Interviewer: How does a helical minibinder grip a sheet where greasy side chains lie among polar and charged ones? That is the problem posed by this PAS domain S-box protein from Natrialbaceae.

The target is MTDPSEDTSHVIEDAQFRLLIDKANDGLFLIDPETGQIQGANQTVCDWLGYTKDEVLDMTIFDCQTTFSEPEAWQTFVQRVRDENGVQIKNKIQTDTGSMISVEGSISVVSVDGSDYVVAIPRLLSDQE

The starting binder is SEEELREKLKEIVKELVRVHKKIKEEPSQELRDKLEDIAEELEKILKDFDLDEEIRRVIKQIIIAIKVFLVNPTPEAEDFVAYVIEYAKKKFR

Predicted complex (target, then binder):
């Protein structure tokens, strides 16, 4: 079935979609539950950290926060997240200049297509920089 | 065919919009089961079709957002679902 109105609505939706993204202030990380490798990041968190998306995707969570300094501590935390069906935590993330940003957010573990992902959705706490 | 797949993806997104709106008003196991069904259907599409990487990435993000919401339906998880819905509308045109 061919719908001639689809062409116009797709263009309109694209412009509106970009505006909605600009208004969404939540960060997003997809993280490897075993290694801490950052496998996904939205532009919001990249802007907070001062890195490009390509740079963030080369990092681990150990590069941008200090709560988990070794893989074993990360893996223990991930097991807690699984056991509790998600957690809400506060953390501090480190920017490219060494500044610390206070965040709060939900952490969950999900499986997609045979792979597990840690999903972090941080929000900025009151900015005291 | 590619056209049939695009129409299937559009219908899946429409159903996701409907379920997401209803679950915001009144969560229920029936609505949670529907979200699980949507995620399973999308996972089957990932396995059954050789998709370009951009479409695969969008589908994966939809599945992740649904599963995060089902595990822990925080306001942040709800916003993530809304975000991927709008993104998917653009990509499945």
């Amino acid at each position: 079935m061919t719908d001639p109105s689809e062409d116009t609505s797709h263009v309109i939706e694209d412009a509106q979609f970009r505006l909605l993204i600009d208004k969404a202030n939540d960060g997003l990380f997809l993280i490897d539950p075993e290694t801490g490798q950052i496998q996904g990041a939205n532009q919001t968190v990249c802007d907070w950290l001062g890195y490009t998306k390509d740079e963030v995707l080369d990092m681990t969570i150990f590069d941008c926060q200090t709560t988990f300094s070794e893989p074993e501590a990360w893996q223990t935390f991930v097991q807690r997240v699984r056991d509790e069906n998600g957690v809400q935590i506060k953390n501090k993330i480190q920017t490219d200049t060494g500044s610390m940003i206070s965040v709060e957010g939900s952490i969950s573990v999900v499986s997609v297509d045979g792979s597990d992902y840690v999903v972090a959705i941080p929000r900025l706490l009151s900015d005291q920089e | 065919s590619e056209e049939e797949l695009r129409e299937k993806l559009k219908e899946i997104v429409k159903e996701l919009v409907r379920v997401h709106k209803k679950i915001k008003e009144e969560p229920s196991q029936e609505l949670r089961d529907k979200l699980e069904d949507i995620a399973e259907e999308l996972e089957k599409i990932l396995k059954d079709f050789d998709l370009d990487e951009e479409i695969r990435r969008v589908i994966k993000q939809i599945i992740i957002a649904i599963k995060v919401f089902l595990v822990n339906p925080t306001p942040e998880a709800e916003d993530f679902v809304a975000y991927v819905i709008e993104y998917a509308k653009k990509k499945f045109r």

Designer: It has to cover the greasy patches without stranding polar groups. All structures here are computed, and every change in binding is a prediction, not a measurement.

Interviewer: What happens with binder Glu76 to Val, Asp79 to Phe and Glu86 to Phe, all in helix 4?

Designer: The trio is predicted to be harmful. Position 76 loses target Arg123, and position 79 trades its salt bridge with that arginine for packing on target Leu20. Position 86 leaves target Phe17, and the binder shifts. Losing the charge pair may matter, but the substitutions cannot be separated.

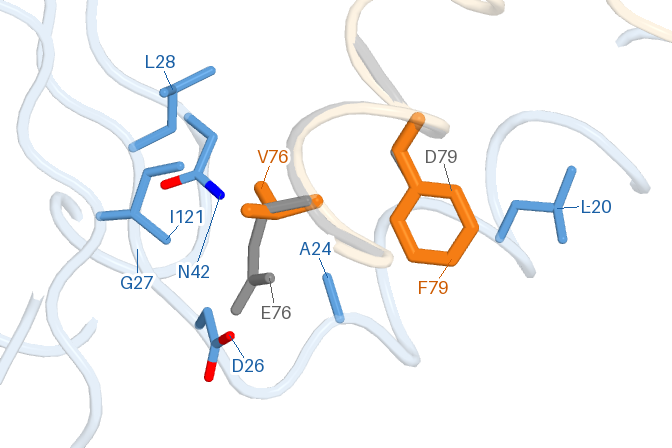
Glu76 to Val and Asp79 to Phe near target Leu20, Asp26 and Ile121, with old side chains gray, new ones orange and target residues blue. In every panel, a dashed line is a polar contact in that particular model; the text goes by what most predictions agree on, which may be fewer bonds.

Interviewer: And Glu76 to Trp alone?

Designer: That is predicted to be very harmful. Glutamate lies against target Ile121 and Arg123, whereas tryptophan meets target Leu28, and several helix 3 contacts change. The ring probably cannot fit without displacing the binder.

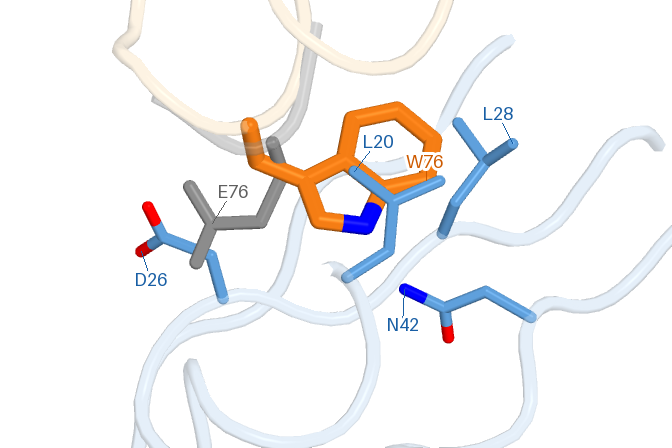
Glu76 to Trp near target Asp26 and Leu28, with the old binder overlaid on the new pose.

Interviewer: How about Glu43 to Tyr, Glu76 to Ser and Tyr83 to Leu?

Designer: The prediction is harmful. Tyr43, in helix 2, packs against target Asp113 but loses the backbone hydrogen bond there. Ser76 bonds to target Asp26, abandoning Ile121 and Arg123, while Leu83 keeps target Ile21. The binder moves, and no single substitution can be blamed.

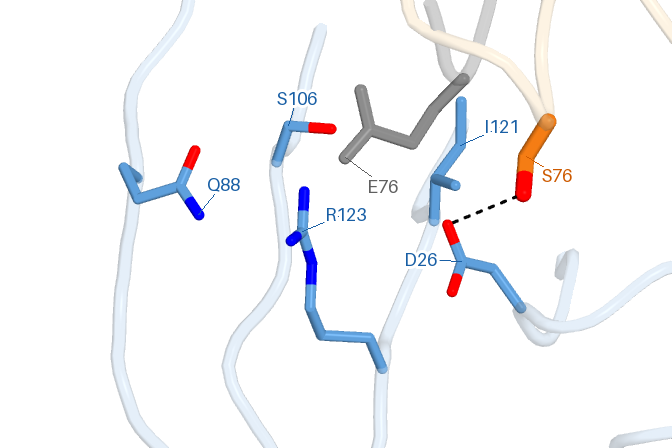
Glu76 to Ser beside target Asp26, Ile121 and Arg123.

Interviewer: What does Tyr87 to Met do?

Designer: It is predicted to be harmless, though no gain. Tyrosine touches target Phe17 and methionine finds no lasting partner, so that helix 4 contact seems dispensable. The starting design remains the incumbent, the best so far.

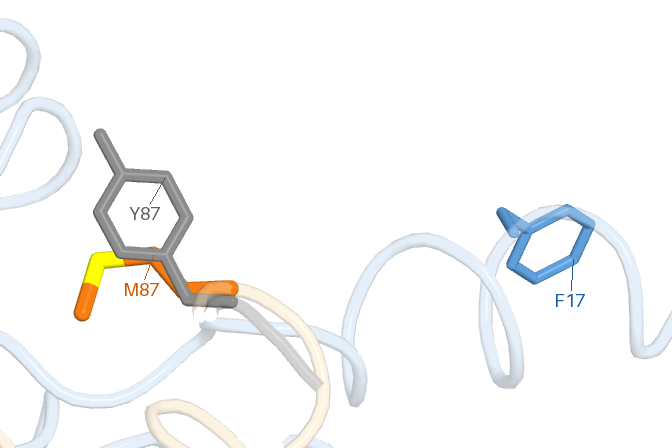
Tyr87 to Met near target Phe17.

Interviewer: And Val68 to Ile, in helix 3?

Designer: This mutant is predicted to be severely harmful. Valine nestles against target Ser108, Val110 and Val119, but with isoleucine no reliable binding arrangement emerges. I infer that there is no room for another carbon.

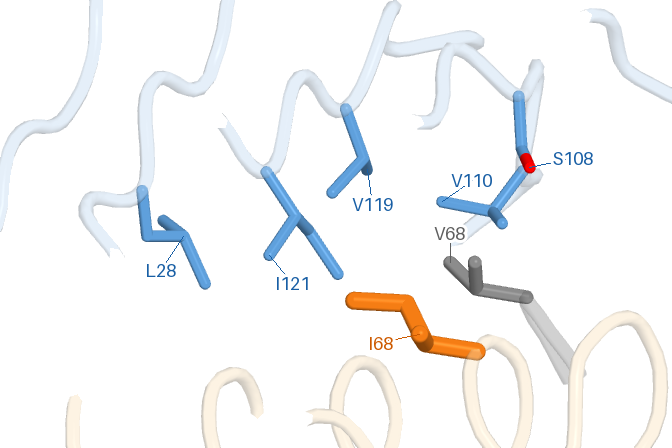
Val68 to Ile beside target Ser108, Val110 and Val119.

Interviewer: What about Asn72 to Gln, Thr74 to Ile and Tyr87 to His?

Designer: Together they are predicted to be harmful. Binder loop positions 72 and 74, which only graze the target, now meet its Ser106 and Ile121 respectively, while His87 loses target Phe17. The binder slides and sheds helix 3 packing, which may outweigh the new contacts.

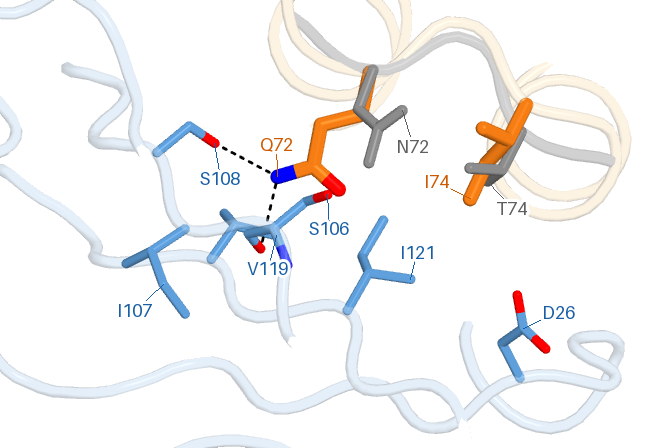
Asn72 to Gln and Thr74 to Ile near target Ser106 and Ile121, with the old binder overlaid.

Interviewer: Suppose Glu76 goes to Ala?

Designer: The predicted effect is harmless, about level with the incumbent, which stays. Alanine keeps target Ile121 but loses Arg123, and the binder shifts. Apparently the negative charge here is not essential.

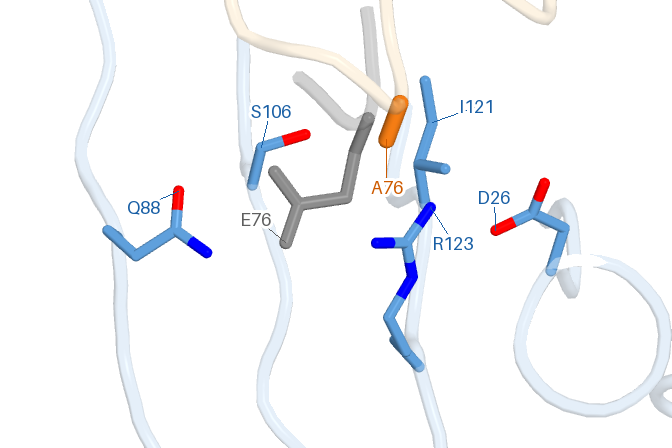
Glu76 to Ala beside target Ile121 and Arg123.

Interviewer: And Ile64 to Ala, Lys67 to Val and Arg93 to Tyr?

Designer: That set is predicted to be very harmful, leaving no convincing complex. In the incumbent, Ile64 covers target Leu30, Val110, Val112 and Val119, and Lys67 bonds to the backbone of target Ser111. Arg93 has no stable contact. Stripping helix 3 of its grip is the likely cause, though untested on its own.

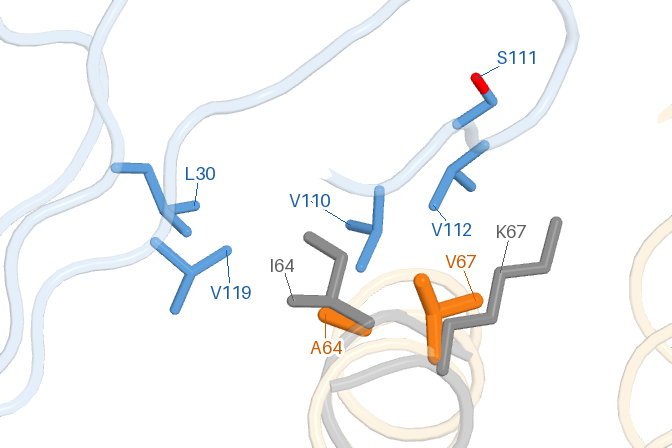
Ile64 to Ala and Lys67 to Val, overlaid on the earlier pose near target Val110, Ser111 and Val112.

Interviewer: What comes of Asn72 to His?

Designer: It is predicted to be helpful, and becomes the incumbent. Asparagine only brushes the target, whereas histidine rests on its Gly86 and Val87. Binder Thr74 also gains a hydrogen bond to target Ser106. A flat, polar ring may suit this edge of the sheet.

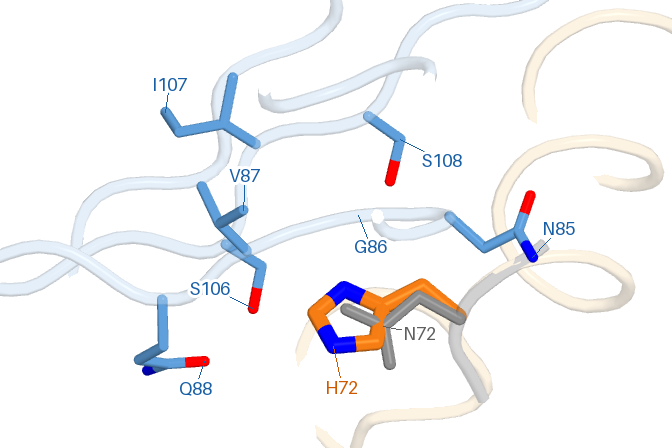
Asn72 to His beside target Gly86 and Val87.

Interviewer: On that background, Glu76 to Gln?

Designer: The prediction is helpful, so Gln76 is kept. Glutamine retains the hydrogen bond to target Gln88 and the packing on Ile121 and Arg123 that glutamate has in this background. It adds contact with target Ser106 and a bond to the backbone of target Glu104. An amide has the same reach but can donate hydrogen bonds, which plausibly explains the gain.

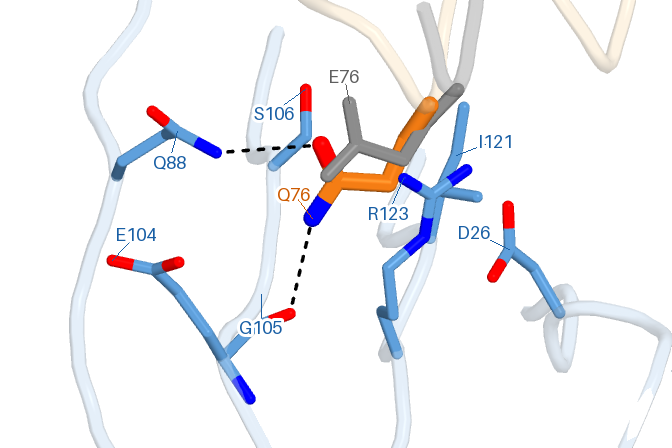
Glu76 to Gln among target Gln88, Glu104, Ser106 and Arg123.

Interviewer: How do Val68 to Ser, Tyr83 to Asn and Tyr87 to Phe fare?

Designer: They are predicted to be helpful, and all enter the incumbent. Ser68 keeps target Val119 and releases Val110, which binder Ile64 picks up. Asn83 and Phe87 both reach target Ile21, whereas the tyrosines have no steady partners in the previous incumbent. A smaller residue at 68 may let the helices settle, but the credit belongs to the group.

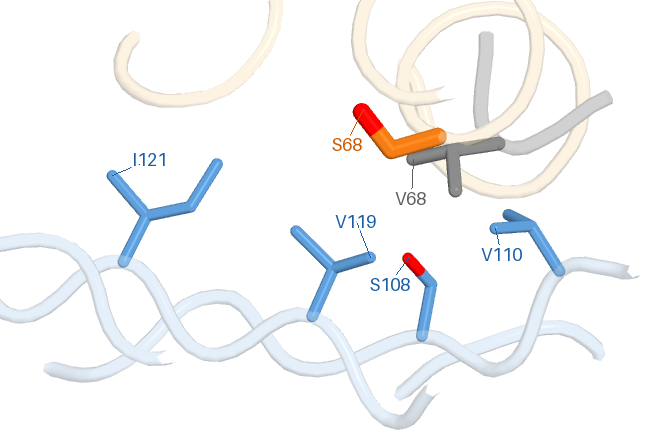
Val68 to Ser beside target Ser108, Val110 and Val119.

Interviewer: What about Arg57 to Met, in helix 3?

Designer: It is predicted to be harmless, without improvement, so arginine stays. Its packing and backbone hydrogen bond at target Gln16 give way to methionine against target Phe17, seemingly an even trade.

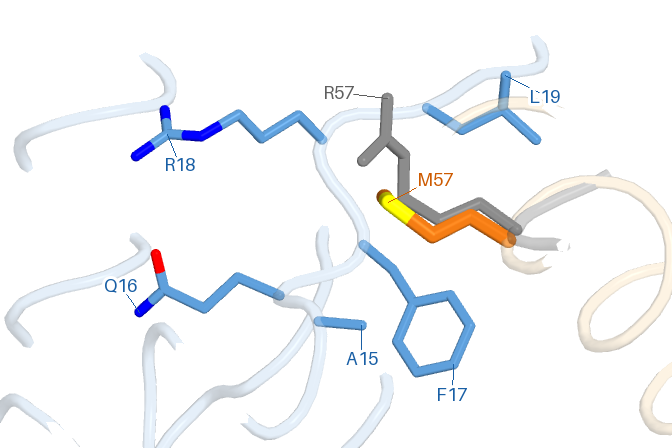
Arg57 to Met near target Gln16 and Phe17.

Interviewer: And Val71 to Ile?

Designer: The predicted result is neutral, and valine is retained. Isoleucine still touches target Asn85 but loses Ser108, and binder Phe80 leaves target Ile21. This end of helix 3 seems to tolerate an extra carbon better than position 68 does.

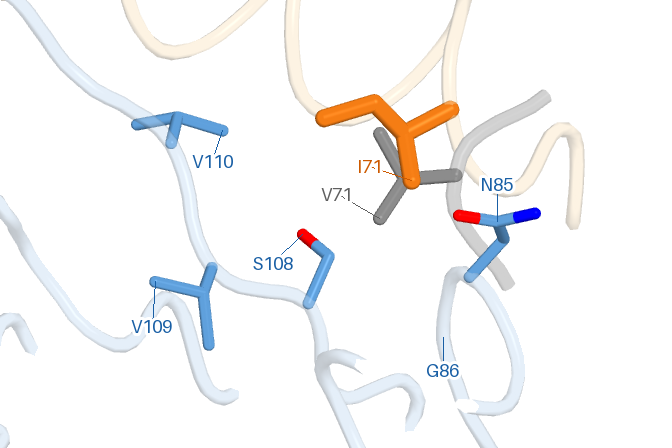
Val71 to Ile beside target Asn85 and Ser108.

Interviewer: What does Gln61 to Pro do?

Designer: It is predicted to be harmless, and the incumbent stands. Glutamine bonds to the backbone of target Leu19 and touches Leu20; proline meets target Phe17 instead. New hydrogen bonds, from binder Lys60 to target Tyr117 and binder Ser68 to target Ser108, may compensate. Proline usually strains a helix, and the contacts do not explain its tolerance here.

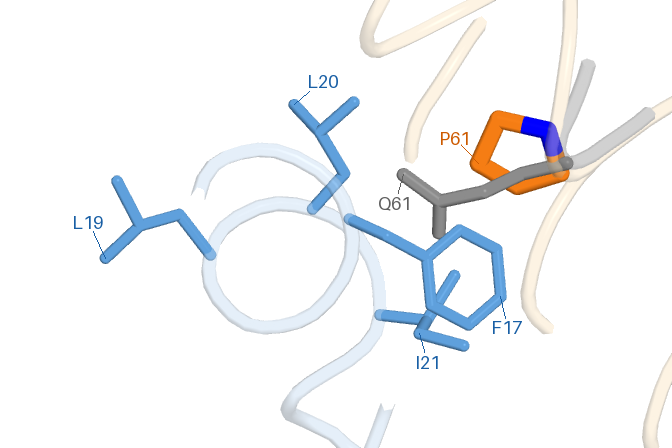
Gln61 to Pro near target Phe17, Leu19 and Leu20.

Interviewer: And Arg56 to Phe, Ser68 to Val and Ala77 to Pro?

Designer: This mutant is predicted to be strongly harmful, and it docks differently. Position 56 skims target Asp113 either way. Val68 touches target Leu28 as well as Val119, and Pro77 loses alanine's faint contact with target Ile121. Proline might distort helix 4, or valine might crowd the sheet, but neither is isolated.

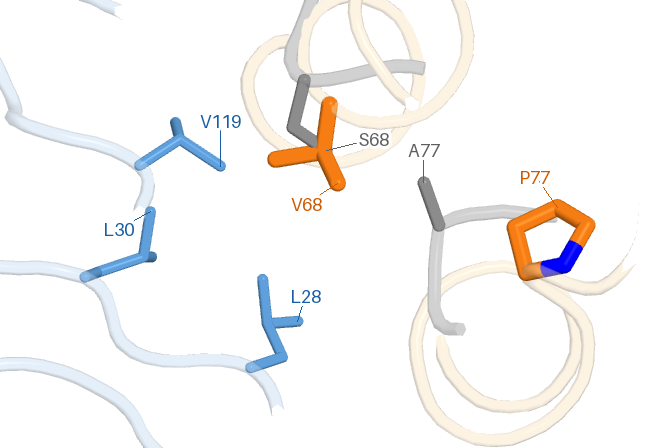
Ser68 to Val and Ala77 to Pro near target Leu28 and Val119, with the old binder overlaid.

Interviewer: What if His72 goes back to Asn?

Designer: The reversal is predicted to be harmless, with no gain, so histidine remains. Its packing on target Gly86, Val87 and Gln88 becomes contact with Gly86 plus hydrogen bonds to the backbone of Val87 and Ile107, while helix 4 loses contacts with target Ile21. Histidine's earlier advantage appears to depend on the surrounding binder.

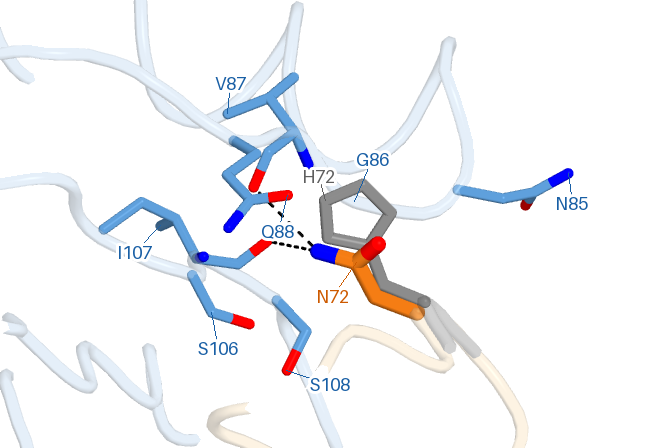
His72 to Asn beside target Gly86, Val87 and Ile107.

Interviewer: How about Thr74 to Asn, Gln76 to Asn and Asn83 to Asp?

Designer: The combination is predicted to be harmful. Asn74 keeps the hydrogen bond to target Ser106 but loses the packing there and on Gln88. The shorter Asn76 bonds to target Arg123 and the Ile121 backbone, giving up Gln88 and Glu104. Asp83 still touches target Ile21. Lost reach may contribute, as may a charge against a greasy residue.

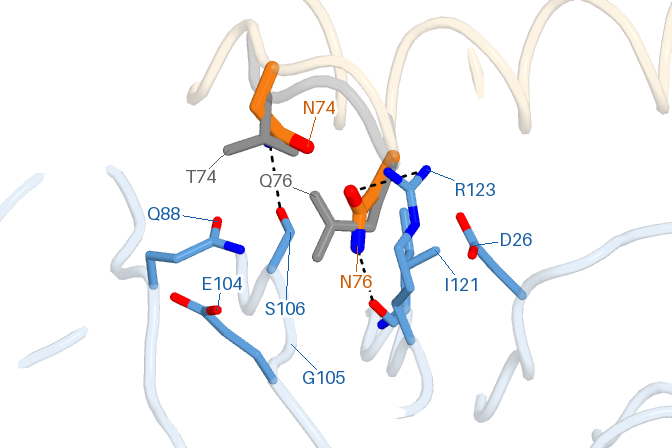
Gln76 to Asn and Thr74 to Asn near target Gln88, Ser106 and Arg123.

Interviewer: Which design comes out best?

Designer: The one carrying Ser68, His72, Gln76, Asn83 and Phe87. It is predicted to bind far better than the start, with a confidently modelled interface.

Its sequence is SEEELREKLKEIVKELVRVHKKIKEEPSQELRDKLEDIAEELEKILKDFDLDEEIRRVIKQIIIAIKSFLVHPTPQAEDFVANVIEFAKKKFR

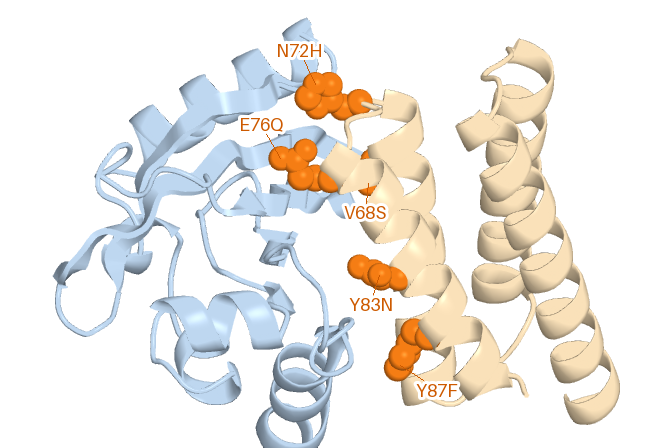
The whole final complex, with the target pale blue, the binder pale orange and the changed side chains as orange spheres.

Interviewer: So what does this target want?

Designer: The predictions favor a hydrophobic center. Binder Ile64 covers the target patch around Leu30, Val110, Val112 and Val119, with Lys67 bonding to the target backbone alongside. Binder Phe80 covers target Leu28 and Ile121, and with Asn83 and Phe87 surrounds target Ile21, though Phe80 is never varied. Position 68 appears to need a small side chain.

At the polar edge, they favor a long, neutral amide at 76, reaching target Gln88 and Glu104. Histidine or asparagine serves at 72, with Thr74 on target Ser106 and Asp79 paired with target Arg123. Positions 57, 61 and 71 allow some latitude. The clearest things to avoid are extra bulk at 68 and a large ring at 76, and trimming 64 and 67 together looks risky.